# Fitting a minibinder to 15-hydroxyprostaglandin dehydrogenase

A phenylalanine stands out at this site on 15-hydroxyprostaglandin dehydrogenase [NAD(+)], its aromatic ring set among the alanines and aliphatic side chains of a helix. Our 92-residue minibinder starts with a helix against that ring, a strand paired with a target strand, and another helix along a further nonpolar patch.

Target sequence: MHLKDKVALVTGAAQGIGKAFVEALLEKGCKVALVDLNADAGKASKDAFDKQYNPQRTVFIPCDVSNEEKLKDAFMKTIQHFGHLDILVNNAGVNDEMNWENTVQINLISVIRGTYIGLEYMKTENGGSGGVIINTASLAGKYIFIPYF

Starting binder: MLISSREYFENTALDAIREDNGNGKIDENLLVIIIIPDVDPDSDDPNIVTFFVTAINSDGEIIVDVKFSVTTPREFADFVIRILERDLARRE

Co-folded model of the target and the binder:
Amino acid sequence: MHLKDKVALVTGAAQGIGKAFVEALLEKGCKVALVDLNADAGKASKDAFDKQYNPQRTVFIPCDVSNEEKLKDAFMKTIQHFGHLDILVNNAGVNDEMNWENTVQINLISVIRGTYIGLEYMKTENGGSGGVIINTASLAGKYIFIPYF
Amino acid sequence: MLISSREYFENTALDAIREDNGNGKIDENLLVIIIIPDVDPDSDDPNIVTFFVTAINSDGEIIVDVKFSVTTPREFADFVIRILERDLARRE
């Protein structure tokens, strides 16, 4: 199986598209770090997945992805827990419908930061095995995409 | 509508991959998948959500460039995961 025991980090993991990614990756035999700002929703999602799969295959990390140091900490905790990183899903963003243009810029910056941080752990010159980076470009502030889906 | 946002995001993700090595090379084991919602879809069905999906390998080649419609978040995740499964299979 191509994904068995691959390690994924998913931001925005507690609901919507991010939660769907977590479920699909766990079903394929991945280990998944659930990263989300909402601690209650994230813990509830982890508890539900642990009943269906295995507590050893998940970790929940509360994190505001717009905070660079917290984002770096989430990657470090993922590596400490699972040993490596193979799949990065940059899905989280802020949703401020009253200031959607700033929301789009902040979300792009968070995805770019996640990409750079993920590359530091994935690239072979740093002892990684490469991997896959999945970037969702959020227009949610303008198009209500993320809350709708 | 936000053509600059889509083009900017696609180019910025590619530039991040290319410049990460400091010598302009991309790690040969990387795949980048960029997913952008279609804000002007052909369908008026409110239960269908459409995306542009682009997959770019480490050589900068676009190996997937599709418009894809789904009705659930799980359909979306399943579609994207099939792309990465195919790429991982090709590397072996």

Every structure and effect on binding here is computed, not measured. Each design makes replacements in the baseline, the best binder so far, and they carry forward only if it ranks higher.

## Thr12 to Asn, Val80 to Ile

Would these replacements tighten or loosen the grip on the target?

Prediction: Neither, likely.

In the binder's first helix, Asn12 meets the target's Ile112 as threonine does. In the second, Ile80 inherits valine's contacts with the target's Phe21 and Ile134. Neither finds a new partner.

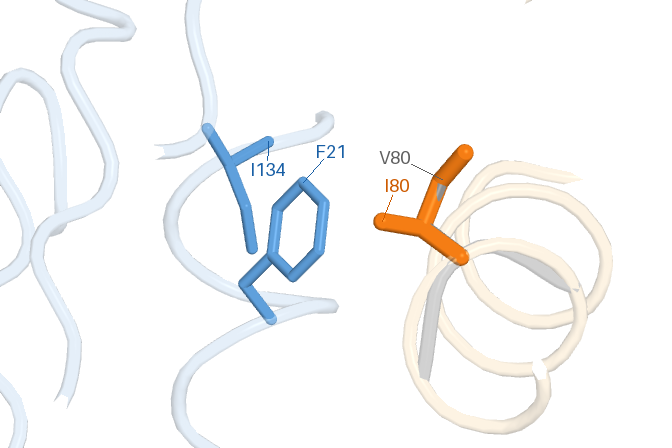
Val80 to Ile, with the old side chain gray, the new one orange, and target Phe21 and Ile134 blue. Only one of the repeated predictions is pictured each time, with dashes for its possible hydrogen bonds; the description keeps to bonds found in a majority of the models.

## Asp20 to Leu, Ile35 to Tyr, Ala77 to Tyr

Would you expect this trio to destabilise the complex?

Prediction: Yes, likely by a lot.

Leu20 trades a salt bridge to the target's Lys123 for contact with its Tyr116 and Leu119. Tyr35, in the pairing strand, loses backbone hydrogen bonds to target Asn135 and Ala137. Tyr77 puts a large ring where alanine meets target Ala20 and Phe21. The pose shifts, perhaps from crowding, but no replacement can be blamed alone.

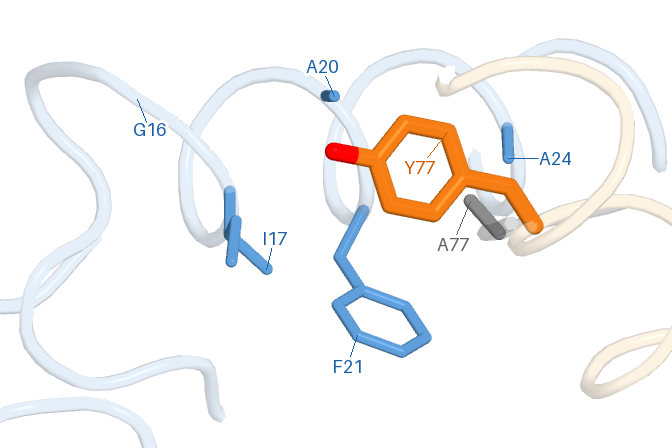
Ala77 to Tyr among target Ile17, Ala20, Phe21 and Ala24.

## Met1 to Val, Thr72 to Ile

Up, down or flat: how does this pair affect binding?

Prediction: Flat.

Val1 gives up methionine's contact with the target's Lys142, which appears dispensable. Loop position 72 only grazes target Phe149 with either side chain.

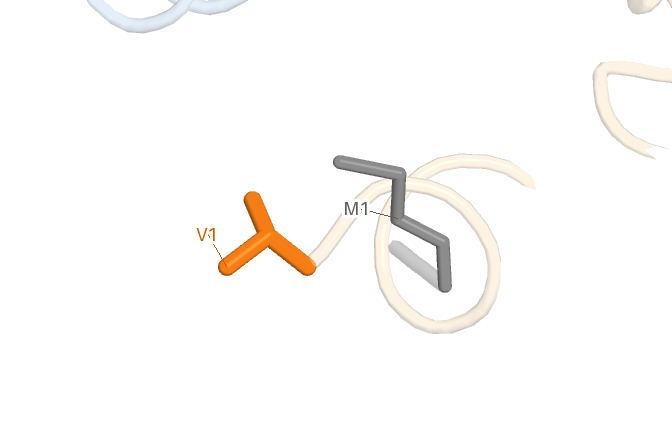
Met1 to Val, with the old binder overlaid on the new pose and no target residue close enough to draw.

## Ile36 to Leu

Would one anticipate weaker binding than the baseline's?

Prediction: No, comparable binding is anticipated.

This strand position loses its faint contact with the target's Ala137, and the binder's neighbouring Ile35 loses its backbone hydrogen bond to that residue. This end of the pairing seems to tolerate some loosening.

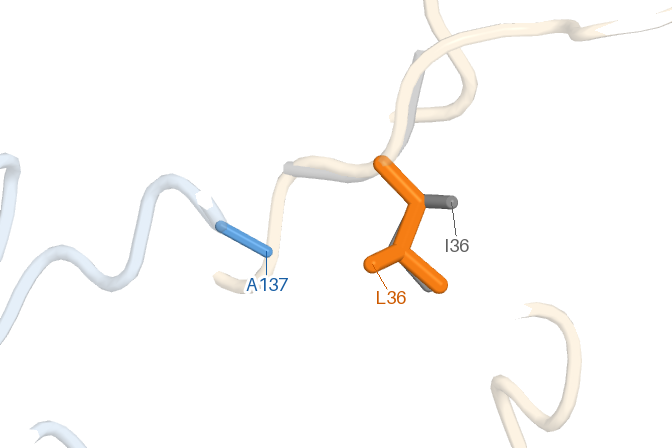
Ile36 to Leu beside target Ala137.

## Phe76 to Leu

Would leucine here tighten or loosen the grip?

Prediction: Tighten it.

From the second helix, phenylalanine touches the target's Ile17 and Phe21, while leucine reaches only Ile17. However, binder Ile35 now meets target Phe21, and binder Phe51 meets target Ile17. The smaller side chain may let its neighbours settle in, outweighing a lost contact with target Leu119. Leu76 joins the baseline.

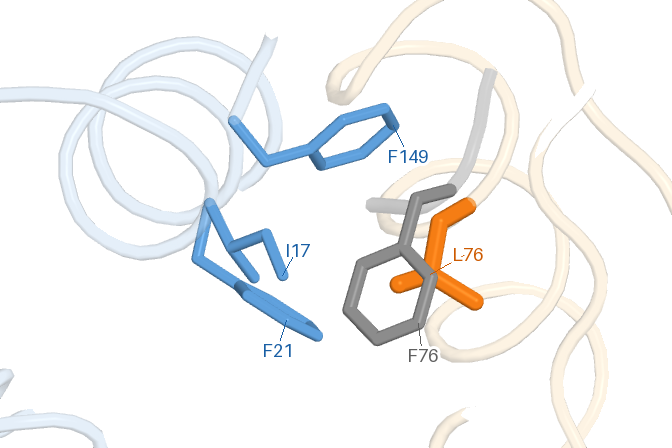
Phe76 to Leu with target Ile17, Phe21 and Phe149.

## Ile34 to Phe, Phe51 to Tyr, Leu84 to Val

Would you expect these replacements to destabilise the complex?

Prediction: No, the complex is likely stabilised.

Phe34, in the pairing strand, rests against the target's Asn135, which isoleucine only brushes. Tyr51, in the next strand, keeps target Ile17 but leaves Phe149. Val84, in the second helix, keeps target Val132 but leaves Leu3.

The pose shifts, and the binder's Met1 and Ile3 form backbone hydrogen bonds with target Ile146 and Ile144. This added pairing may explain the gain, though no single replacement can take credit. All three carry forward.

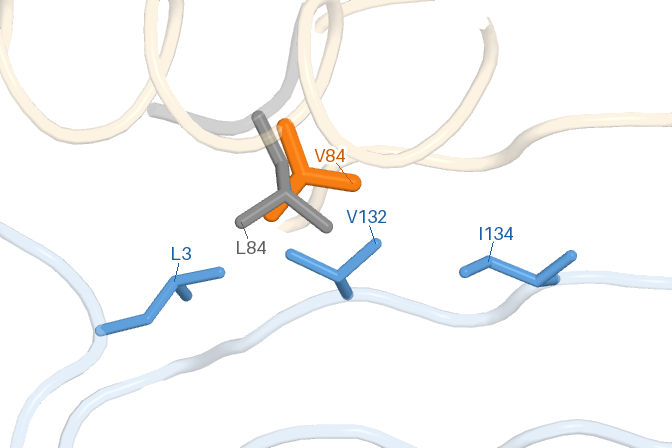
Leu84 to Val with target Leu3, Val132 and Ile134.

## Asp27 to Tyr, Glu28 to Thr

Does binding go up, go down or stay flat with these loop replacements?

Prediction: Flat.

Tyr27 lies against the target's Leu119 and Lys123, where aspartate makes only glancing contact, while Thr28 loses glutamate's contact with target Thr124. Gain and loss may cancel.

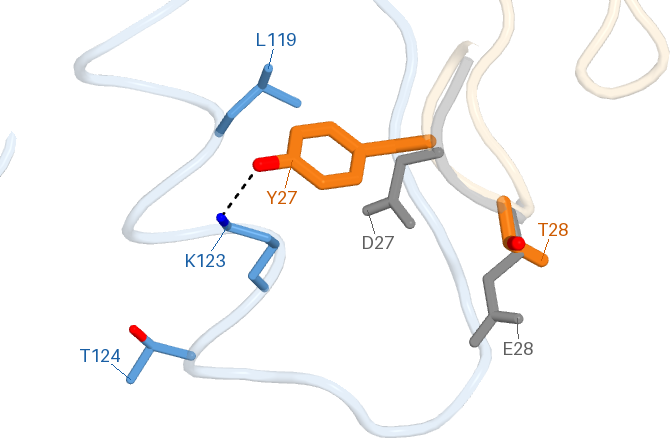
Asp27 to Tyr and Glu28 to Thr near target Leu119, Lys123 and Thr124.

## Ser5 to Gln

Would one anticipate this design binding less well than the baseline?

Prediction: No, similar binding is anticipated.

Early in the first helix, serine already hydrogen-bonds to the target backbone from Gly141 to Tyr143. Glutamine bonds to much the same stretch and touches more of it, but binder Phe9 loses target Leu139. The short polar side chain seems sufficient.

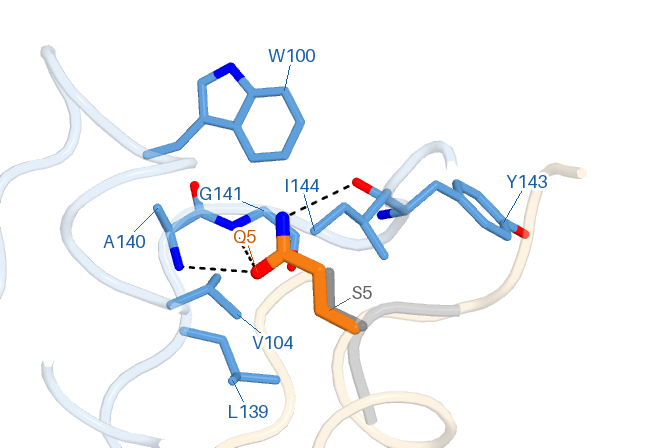
Ser5 to Gln beside target Leu139, Ala140, Gly141, Tyr143 and Ile144.

## Ile33 to Lys

Would lysine here tighten or loosen the grip?

Prediction: Loosen it, greatly.

In the middle of the pairing strand, isoleucine nestles against the target's Ile134 and makes backbone hydrogen bonds to its Ile133 and Asn135. Lysine holds none of these. The pose shifts, and the binder's first strand loses its bonds to target Ile144 and Ile146. The cost of burying a charge probably disrupts the pairing.

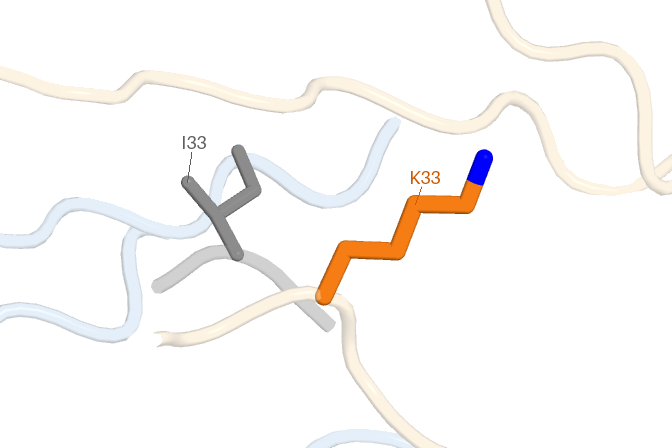
Ile33 to Lys, with the old binder overlaid on the new pose and no target residue near enough to show.

## Leu31 to His

Would you expect histidine here to destabilise the complex?

Prediction: No, stability likely stays the same.

Histidine loses leucine's contact with the target's Val132, which binder Ile33 picks up, but keeps the backbone hydrogen bonds to target Gly131 and Ile133. At this strand position, the backbone appears to matter more than the side chain.

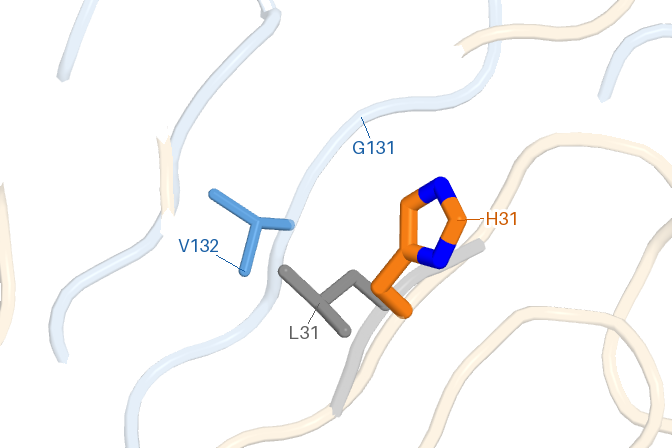
Leu31 to His beside target Gly131 and Val132.

## Val39 to Leu

Up, down or flat: what does this loop replacement do to binding?

Prediction: Flat.

Valine touches the target's Lys142, and the longer leucine also reaches Ala140 and Gly141. Those small residues may offer too little nonpolar surface to matter.

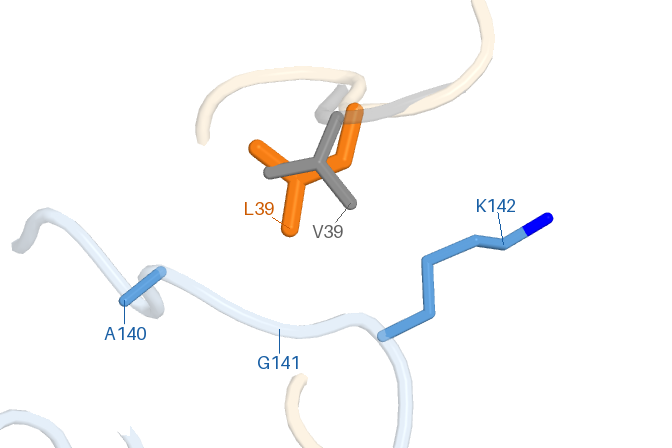
Val39 to Leu with target Ala140, Gly141 and Lys142.

## Ile36 to Phe

Would one anticipate weaker binding with a ring here?

Prediction: No, comparable binding is anticipated.

Position 36 exchanges the target's Leu139 for Ala137, while binder Phe9 gains target Thr136 and loses Asn107 and Leu139. Together with the leucine result, this suggests a position tolerant of different nonpolar shapes.

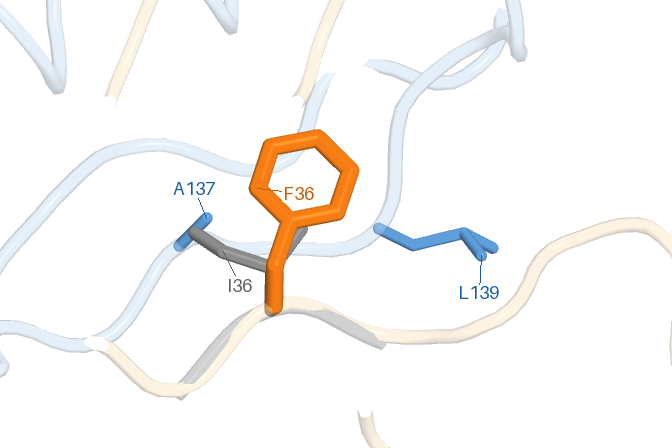
Ile36 to Phe with target Ala137 and Leu139.

## Ala77 to Val

Would valine here tighten or loosen the grip?

Prediction: Probably neither.

Both side chains sit against the target's Ala20 and Phe21. There seems to be room for modest growth between these helices, but no reward for it.

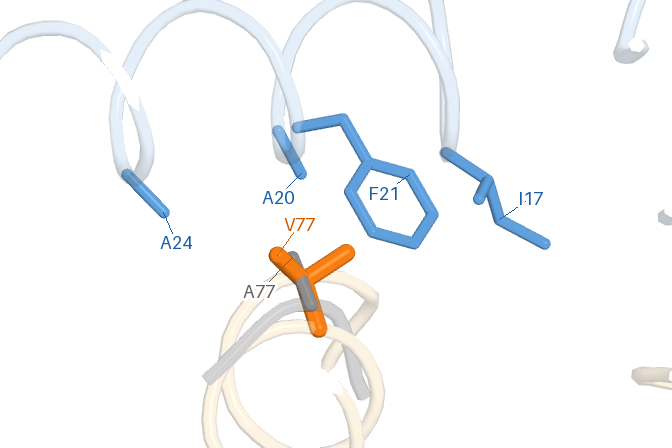
Ala77 to Val among target Ile17, Ala20, Phe21 and Ala24.

## Ala13 to Thr, Ile81 to Ala

Would you expect these helix replacements to destabilise the complex?

Prediction: No, stability is likely unchanged.

Thr13, like alanine, only skims the target's Leu108, Val111 and Ile112. Ala81 keeps target Lys28 but surrenders Phe21, Ala24 and Leu25. The contacts do not clearly explain why that loss is tolerated.

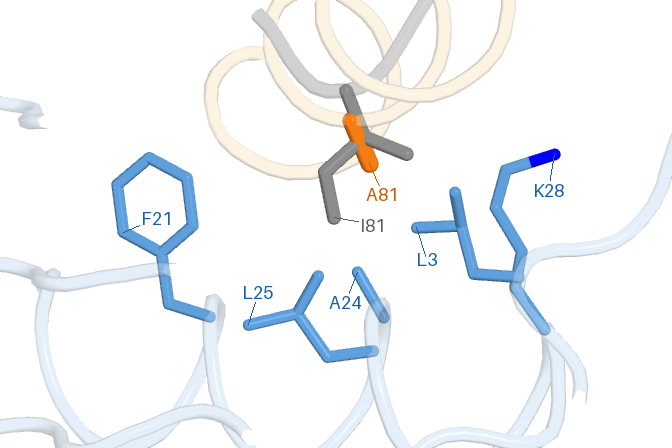
Ile81 to Ala with target Phe21, Ala24, Leu25 and Lys28.

## Asp20 to Lys, Asp27 to Pro

Up, down or flat: where does this pair take binding?

Prediction: Up.

In the first helix, Asp20 touches the target's Tyr116 and forms a salt bridge with its Lys123. Lysine keeps Tyr116, adds Leu119 and bridges to Glu120 instead. Pro27 settles against target Leu119 and Lys123.

Tyr27 reaches those same residues in an earlier design without a predicted gain, so those contacts alone may not suffice. Lysine's reach and charge could help, as could proline's stiffening of the loop, but neither is isolated. Both join the baseline.

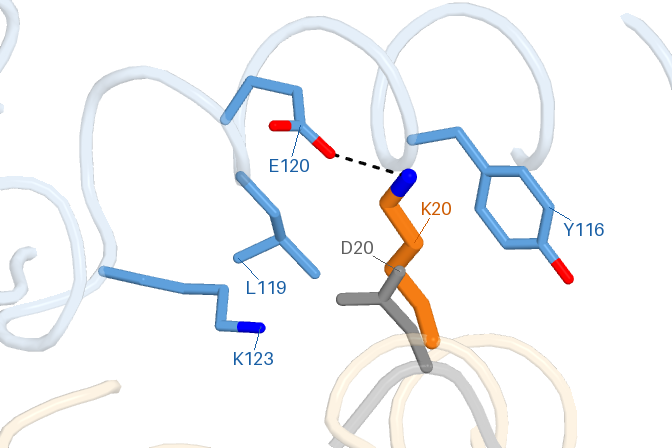
Asp20 to Lys with target Tyr116, Leu119, Glu120 and Lys123.

## Thr12 to Ser, Ile35 to Val, Leu88 to Phe

Would one anticipate this trio binding less well than the baseline?

Prediction: No, about equal binding is anticipated.

Ser12 retains the target's Leu108. Val35 loses target Phe21 and Ile134 but gains a backbone hydrogen bond to Ala137. Late in the second helix, Phe88 leaves target His2 for a broader patch including Leu3, Ile87 and Val132. These trades may balance out.

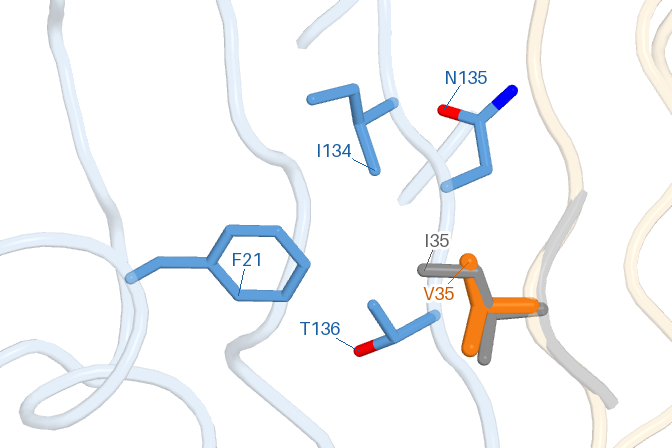
Ile35 to Val with target Phe21, Ile134, Asn135 and Thr136.

## What this target wants

The best design carries Asp20 to Lys, Asp27 to Pro, Ile34 to Phe, Phe51 to Tyr, Phe76 to Leu and Leu84 to Val. Its interface is confidently modelled, and its predicted binding is far better than the starting binder's.

Its sequence: MLISSREYFENTALDAIREKNGNGKIPENLLVIFIIPDVDPDSDDPNIVTYFVTAINSDGEIIVDVKFSVTTPRELADFVIRIVERDLARRE

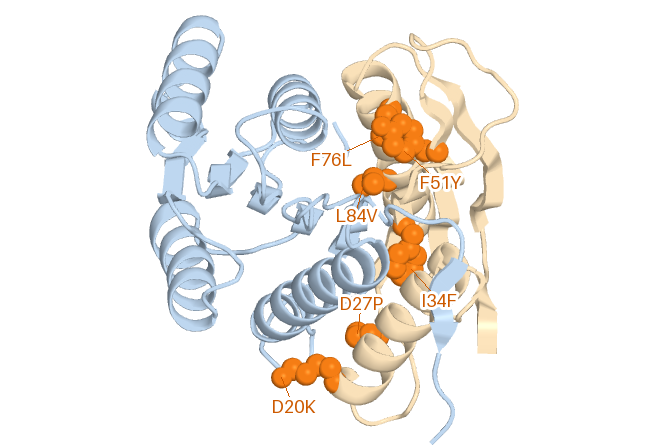
The final complex, with the target pale blue, the binder pale orange and the changed side chains as orange spheres.

The predictions favor backbone pairing between binder positions 29, 31, 33 and 35 and the target strand from Gly131 to Asn135, with a nonpolar side chain such as isoleucine at 33. The higher-ranked designs also pair positions 1 and 3 with target Ile146 and Ile144.

Around target Ile17 and Phe21, they favor leucine over phenylalanine at binder position 76 and accept alanine or valine at 77. Phe34, Tyr51 and Val84 are favored as a set, as are Lys20 and Pro27 near target Leu119, Glu120 and Lys123.

They argue against lysine at 33, and against combining Leu20 with tyrosines at 35 and 77. Larger side chains at 5, 36 or 39 bring no predicted benefit. Both large predicted losses come with broken strand pairing, so that is the first feature to protect.